# A helical minibinder against a Bacteroidota DNA primase

The starting design is an 85-residue minibinder that rests its first and third helices against DNA primase from Bacteroidota. Every structure and binding effect described here is computed rather than measured.

Target sequence: MNKARIITDFEKLNSDLQEQIKLVYPEGYSQHLIKFQNKDNQTVSALRFETDEKIYLVRMSIATALQLIEDDDDFDDEGYLKEEVKSEYEDEHAEVDYLSENDNYEE

Starting binder: NEELKALRAIILELARELAEAGVDVDGILAKVEYVMNRLEAMPMDSPEHRKLVRMLAKVFFRAARIRRRRRERRQGRGRRRRRRQ

Predicted complex (target, then binder):
Amino acid sequence: MNKARIITDFEKLNSDLQEQIKLVYPEGYSQHLIKFQNKDNQTVSALRFETDEKIYLVRMSIATALQLIEDDDDFDDEGYLKEEVKSEYEDEHAEVDYLSENDNYEE
Amino acid sequence: NEELKALRAIILELARELAEAGVDVDGILAKVEYVMNRLEAMPMDSPEHRKLVRMLAKVFFRAARIRRRRRERRQGRGRRRRRRQ
């Protein structure tokens, strides 16, 4: 019934998944964090990233989300994904259907 | 909201560091207070709420850039050019 949920950290994802996450969240992560209860009933803050097969719950606090962007050369000084990086990753991941969700915001 | 309080605290701590270094932080502090006041009366799931959280994040990135540039000046730009040569 439900897709598998994978709880992980950003740095443990392979580079293809990291790049896809940046395409979904080009304005940064901190404003998109959700809370969920893990199997031990602990509240966890995470960034949700859904593929056709899995839902990734990427654990991060607000502080972690901000630091990930600050340290990432793919993002500019205002915390937006650089346009040349966005174009490059869009070309690289053009066959991935679930990333087309971003096209709806361009309209 | 614990997440918003955490974000505010992160920004204010960075602003305090900059103020101790002699940077004028009045604009940073005013923006934080403006955004926090708007957030008090707002539903957490709204697109407006996300925009306001993003505004706070931008304040953080601006302040962090100032700190980064000041650290680079203290460490000497000549050393970085020599490494690239």

From binder helix 1, Glu3 hydrogen-bonds to target Ser45, while Leu7 and Ile10 cover a hydrophobic patch formed by target Ile62, Ala63 and Leu66. From helix 3, Phe60 and Phe61 also meet target Leu66, and Arg65 and Arg68 form salt bridges with an acidic edge made of target Glu70 and Asp77.

All substitutions are in the binder. Each mutant is built on, and compared with, the best design so far, called the baseline.

## 1. K58R/A64K

In helix 3, Lys58 grazes target Glu78 and Tyr80, and Ala64 sits against target Glu70. With K58R/A64K, predicted binding appears diminished.

Both new side chains keep the same partners, and Lys64 gains no salt bridge. Binder Arg54 loses its hydrogen bonds to the backbone of target Glu27, Glu78 and Gly79, which may explain the decline, though neither substitution can be singled out.

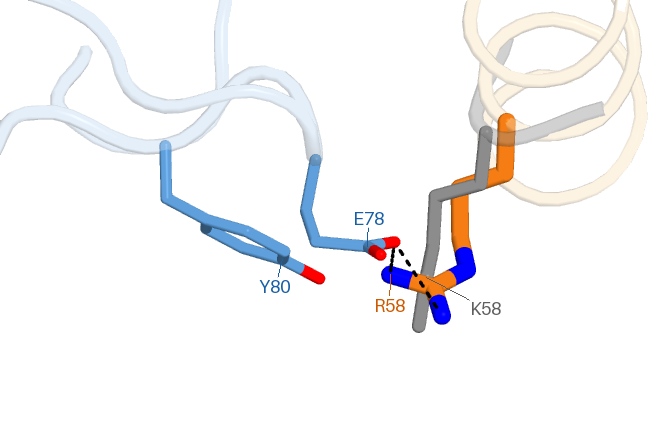
K58R beside target Glu78 and Tyr80, with the old side chain gray, the new one orange and target residues blue. These views use one predicted model apiece and draw its polar contacts as dashes; the discussion ignores those that don't recur across predictions.

## 2. A64W

A64W replaces the methyl group touching target Glu70 with a bulky indole. Predicted affinity shows a steep decline from the baseline.

The mutant has no reliable bound position. Tryptophan may be hard to fit against the target helix as the binder currently sits.

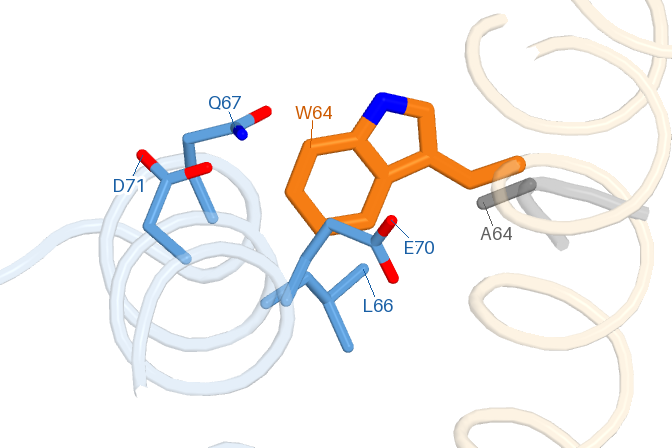
A64W overlaid on the baseline pose, with target Leu66, Gln67, Glu70 and Asp71.

## 3. L7A

Here L7A trims a helix 1 leucine that touches target Ile62 and Leu66. Predicted binding is enhanced, and L7A joins the baseline.

Ala7 reaches only Ile62. Binder Glu3 trades target Ile62 for Ser61, binder Val53 and Phe60 gain target Ser30 and Glu70 respectively, and binder Arg54 loses target Glu27. The smaller side chain probably lets the helices settle differently.

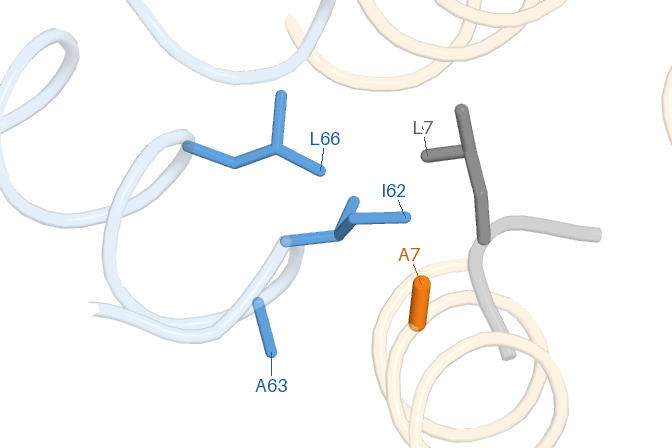
L7A with target Ile62, Ala63 and Leu66.

## 4. D45V/F60Q

Binder loop residue Asp45 has no steady partner, while Phe60 lies against target Leu66 and Glu70. The binder is modified through D45V/F60Q, and its predicted affinity falls sharply.

Val45 meets target Lys35, and Gln60 keeps only Leu66. The binder shifts, with its Met36 replacing Ala7 and Ile10 on the hydrophobic patch. A polar amide likely covers Leu66 poorly, but the two substitutions are not separated.

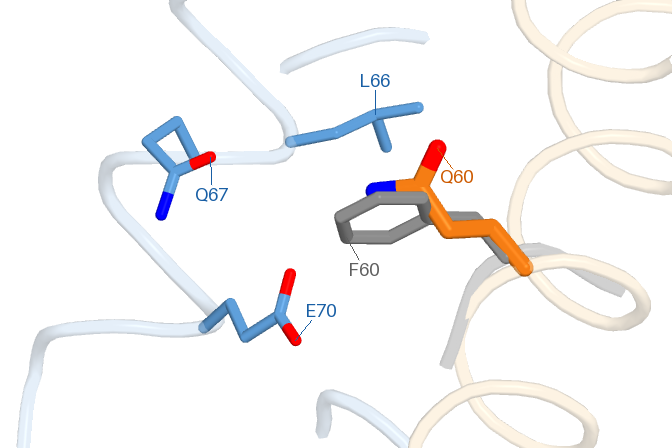
F60Q with target Leu66, Gln67 and Glu70.

## 5. E3Y/R68N

Binder Glu3 hydrogen-bonds to target Ser45 and touches Ser61, while binder Arg68 pairs with the acidic edge. What E3Y/R68N produces is much weaker predicted binding.

No dependable pose emerges. Both substitutions remove charged groups that make polar contacts, so either could be responsible.

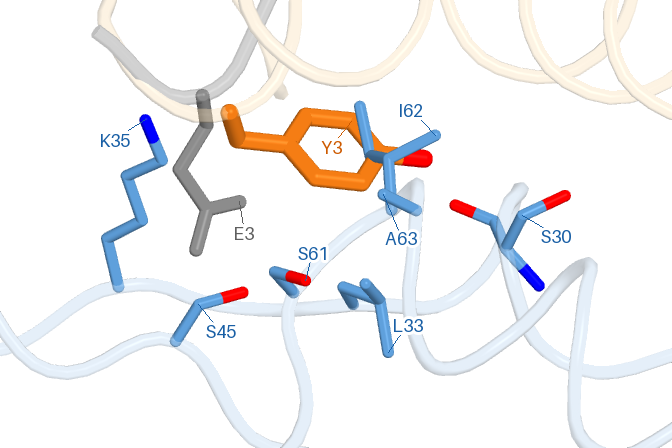
E3Y overlaid on the baseline pose, with target residues including Lys35, Ser45 and Ser61.

## 6. R54Y

Arg54, in helix 3, leans on target Gln31. In the presence of R54Y, predicted binding appears greatly diminished.

The binder's placement becomes uncertain. A rigid ring may suit this polar target loop less well than flexible, charged arginine.

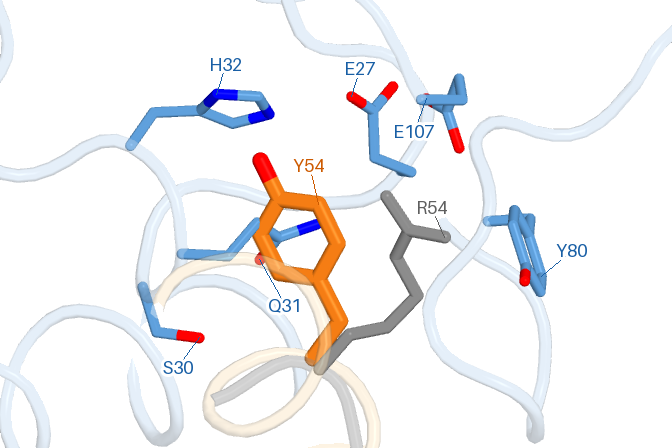
R54Y overlaid on the baseline pose, with target residues including Glu27, Gln31 and Tyr80.

## 7. R65P

R65P changes a helix 3 arginine that rests on target Asp77. Computed affinity drops far below the baseline.

No clear binding mode remains. Proline lacks the backbone NH that a helix needs for hydrogen bonding, so it probably distorts helix 3 as well as removing a complementary charge.

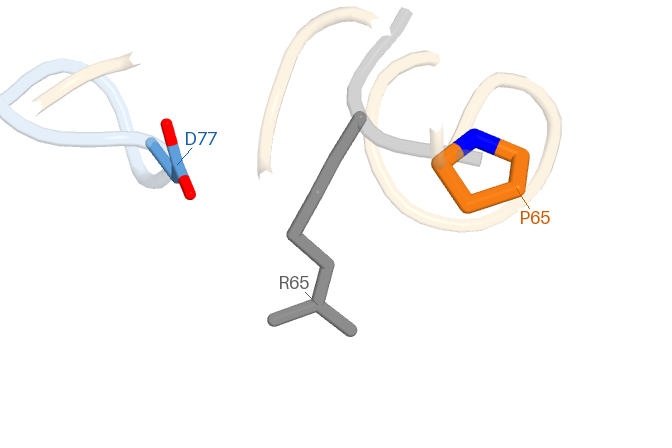
R65P overlaid on the baseline pose, with target Asp77.

## 8. R68Y

Here R68Y replaces the arginine that forms salt bridges with target Glu70 and Asp77. Predicted binding is greatly diminished.

The complex cannot be modelled with confidence. Like asparagine in mutant 5, tyrosine is neutral, which suggests that this position needs its positive charge.

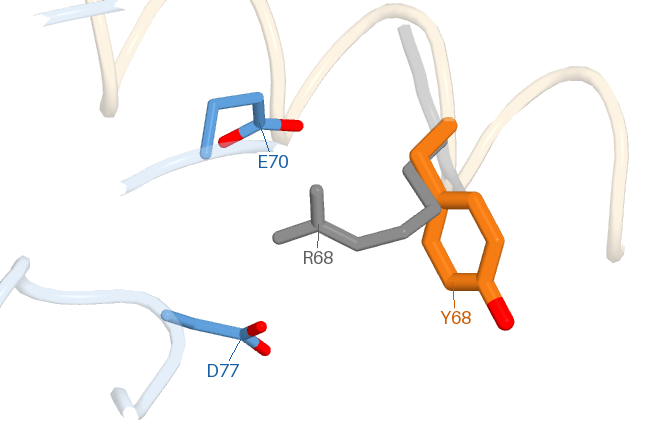
R68Y overlaid on the baseline pose, with target Glu70 and Asp77.

## 9. K58F/A64Y

Binder Lys58 brushes target Tyr80, and binder Ala64 touches target Glu70. With K58F/A64Y, predicted affinity rises sharply, and both substitutions join L7A in the baseline.

Tyr64 lies against Glu70, while Phe58 only skims target Glu78. The pose shifts: binder Glu3, Ala7 and Ile10 lose contacts, and Met36 from helix 2 covers target Ile62, Ala63 and Leu66.

The two rings may favor this seating, which could accommodate tyrosine where the earlier one did not suit the larger tryptophan. Neither earns the credit alone. The Met36 contacts are not sufficient either, since mutant 4 also makes them.

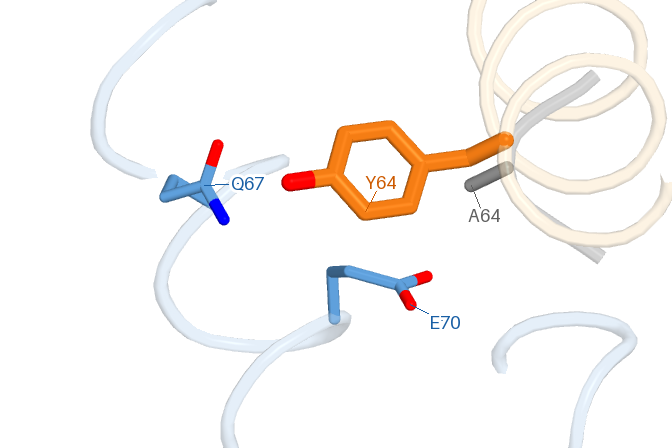
A64Y with target Gln67 and Glu70.

## 10. M42L

Met42, in the loop after binder helix 2, hydrogen-bonds through its backbone to target Lys35. M42L produces much weaker predicted binding.

There is no trustworthy pose. Leucine offers the same backbone groups, so the contact does not explain the loss, although branching might alter the loop's shape.

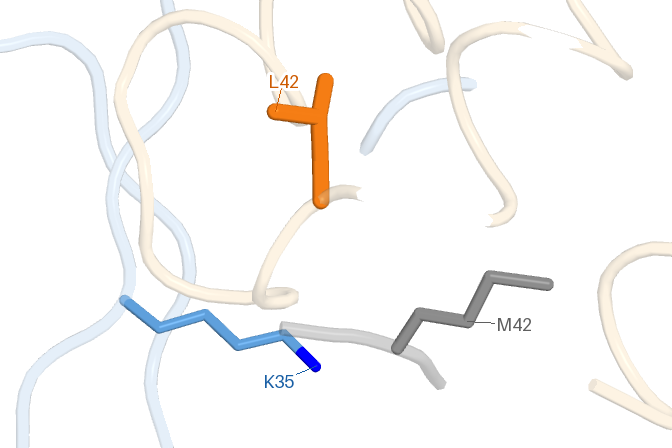
M42L overlaid on the baseline pose, with target Lys35.

## 11. F58R

Binder Phe58 makes only glancing contact with target Glu78. In the presence of F58R, predicted binding appears greatly diminished.

Arg58 hydrogen-bonds to the backbone of Glu78 and touches target Tyr80, yet binder Met36 leaves the hydrophobic patch and helix 1 returns. Tyr64 is still present, so position 58 matters in its own right, apparently by influencing how the whole binder sits.

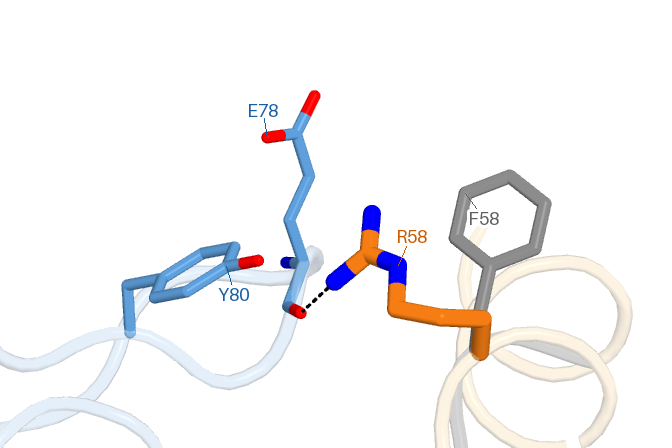
F58R with target Glu78 and Tyr80.

## 12. A57I/R65Q

A57I/R65Q alters two helix 3 residues: Ala57, which grazes target Ser30 and Leu66, and Arg65, which touches target Asp77. Predicted affinity shows a large decline from the baseline.

The bound arrangement is unresolved. Isoleucine may crowd a tight space, glutamine may lose the attraction to Asp77, or both.

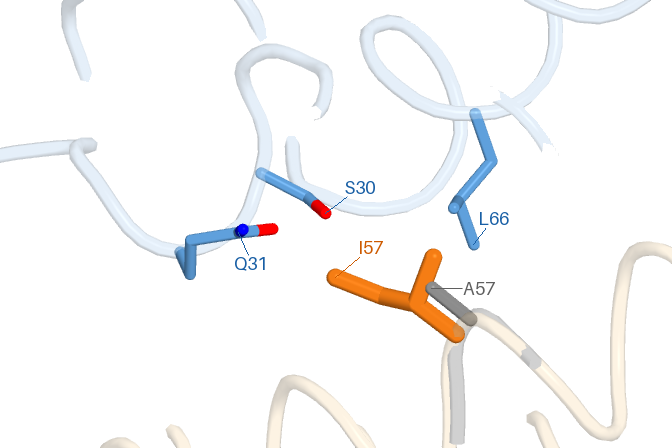
A57I with target Ser30, Gln31 and Leu66.

## 13. M44P

Here M44P replaces a binder loop methionine nestled among target Leu33, Lys35 and Ile62. Modelled binding is greatly diminished.

No convincing pose is found. Proline cannot match methionine's nonpolar reach, and it may also force the loop into another shape.

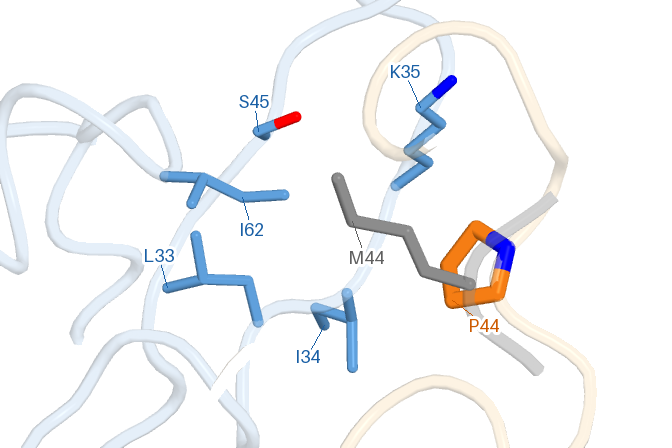
M44P overlaid on the baseline pose, with target residues including Leu33, Lys35 and Ile62.

## 14. E40R/F58I

Glu40, in helix 2, hydrogen-bonds to target Ser45 and the backbone of Ile62, touches Ser61, and bonds to Lys35 through its own backbone. Binder Phe58 skims target Glu78. The binder is modified through E40R/F58I, and its predicted affinity falls steeply.

The mutant cannot be placed reliably. Arginine's side chain donates hydrogen bonds where glutamate's accepts them, which likely breaks this network, but losing Phe58 could also contribute.

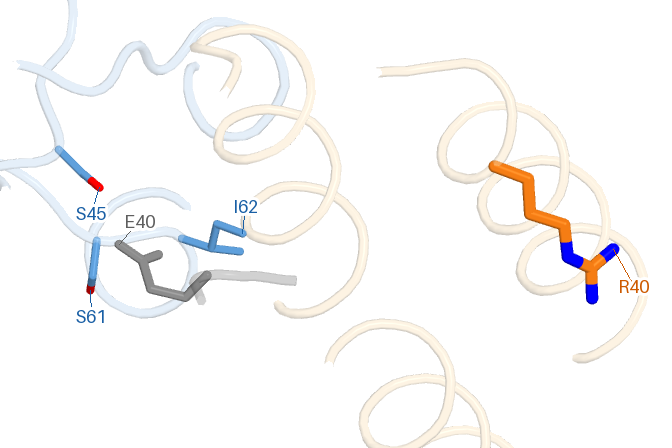
E40R overlaid on the baseline pose, with target Ser45, Ser61 and Ile62.

## 15. F61L

Binder Phe61 sits between a target helix (Leu66, Ile69, Glu70) and a target loop (Glu78, Gly79). What F61L produces is far weaker predicted binding.

Leu61 retains only Ile69 and Glu70. Being hydrophobic seems insufficient here, as the broad ring is probably needed to span helix and loop.

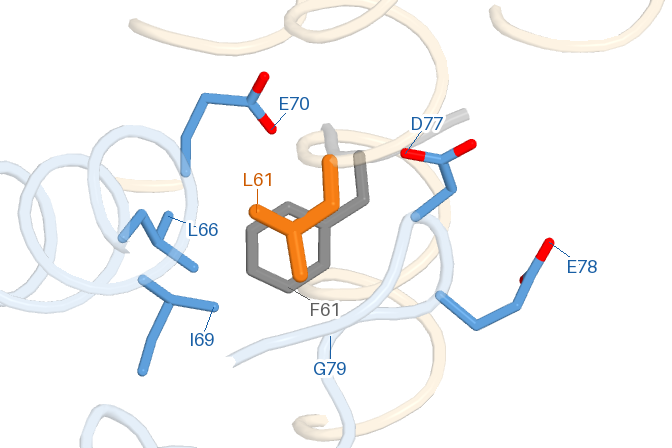
F61L with target Leu66, Ile69, Glu70, Asp77, Glu78 and Gly79.

## 16. M42L/V53I

The backbone of binder Met42 bonds to target Lys35, and Val53 in helix 3 touches target Ser30, Gln31 and Ile62. With M42L/V53I, predicted binding appears diminished.

Leu42 has no steady contact, Ile53 loses Ile62, and the binder shifts so that helix 1 displaces Met36. M42L is the likelier cause, given mutant 10, though the contacts do not explain why the pair suffers less.

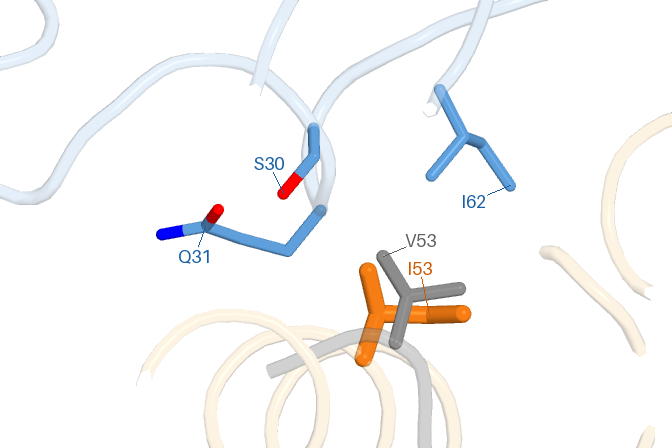
V53I with target Ser30, Gln31 and Ile62.

## 17. R50K

R50K changes a helix 3 arginine lying against target Gln31. Predicted affinity shows no real departure from the baseline, which keeps Arg50.

Lys50 only brushes target Gln31 and Leu33. Close packing seems dispensable here, at least while the charge is preserved.

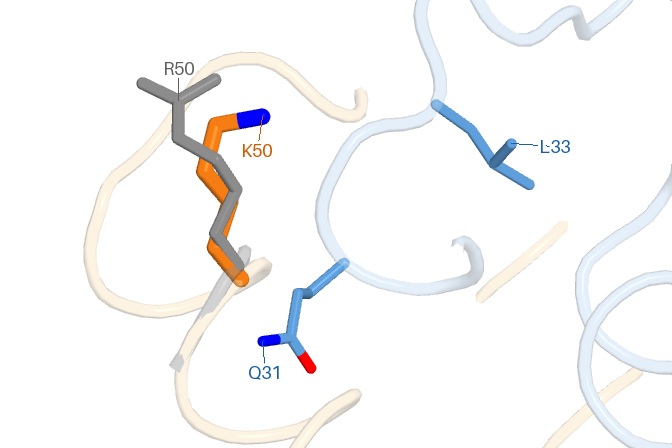
R50K with target Gln31 and Leu33.

## 18. E40D/M42Y

Here E40D/M42Y is examined. Both original residues bond to target Lys35 through their backbones, and Glu40 also engages target Ser45, Ser61 and Ile62. Predicted binding is greatly diminished.

No well-defined complex results. Aspartate keeps the charge but may be too short for the hydrogen bonds, and tyrosine may disturb a loop position already sensitive to leucine.

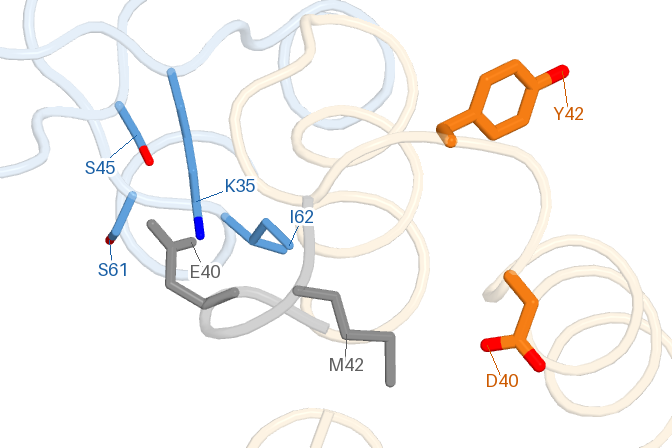
E40D/M42Y overlaid on the baseline pose, with target Lys35, Ser45, Ser61 and Ile62.

## 19. L39S

Leu39, in helix 2, hardly reaches target Ile62. With L39S, predicted affinity falls sharply.

The pose is uncertain, and so slight a contact does not account for the loss. Leucine may instead support the binder's own fold next to Glu40, which small, polar serine would do poorly.

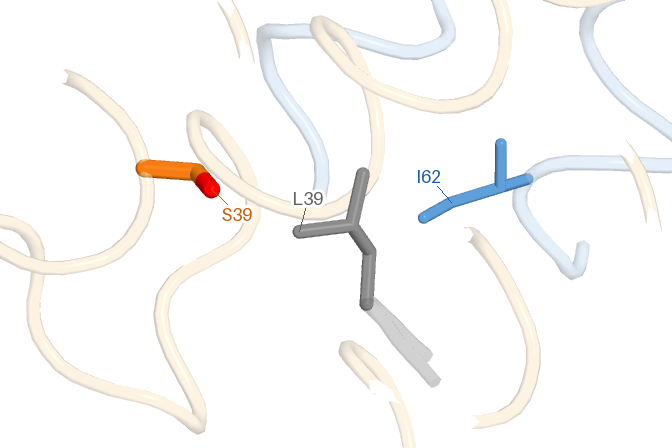
L39S overlaid on the baseline pose, with target Ile62.

## What the target wants from a binder

The best design is mutant 9, carrying L7A/K58F/A64Y. Its interface is confidently modelled, and its predicted binding is far better than that of the starting design.

Final binder: NEELKAARAIILELARELAEAGVDVDGILAKVEYVMNRLEAMPMDSPEHRKLVRMLAFVFFRAYRIRRRRRERRQGRGRRRRRRQ

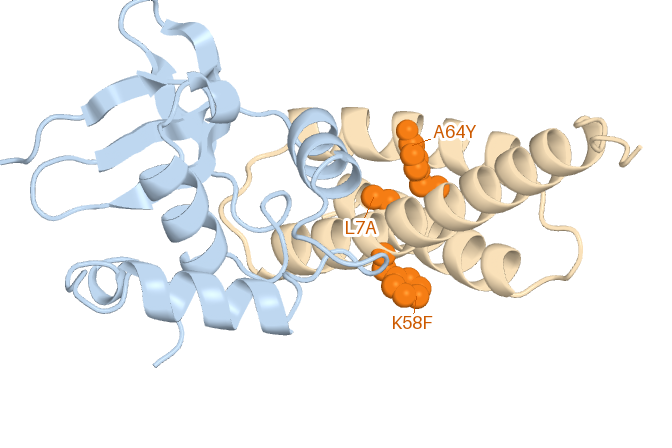
The final complex, with the target pale blue, the binder pale orange and the side chains changed by L7A/K58F/A64Y as orange spheres.

The predictions favor nonpolar cover over target Ile62, Ala63 and Leu66, supplied by binder Met36, Met44, Val53 and Phe60. Next to it, they favor the full ring of binder Phe61, reaching from target Leu66 and Ile69 to Glu78 and Gly79.

Around that core, they favor specific polar partners. Binder Glu40 bonds to target Ser45 and the Ile62 backbone, and the binder backbone at 40 and 42 holds target Lys35. Binder Arg65 and Arg68 bring positive charge to target Asp77 and Glu70, while binder position 50 accepts arginine or lysine.

They also favor residues that appear to set the binder's seating or fold: a small Ala7 (tested only in the earlier pose), the pair Phe58 and Tyr64, and Leu39 and Met42. Light contact with the target does not make such residues safe to change.

The predictions argue against proline at binder positions 44 or 65, tyrosine at 54 or 68, leucine at 42 or 61, and tryptophan at 64 alongside Lys58. They also disfavor arginine at 58, where a new local hydrogen bond comes with the loss of the preferred pose.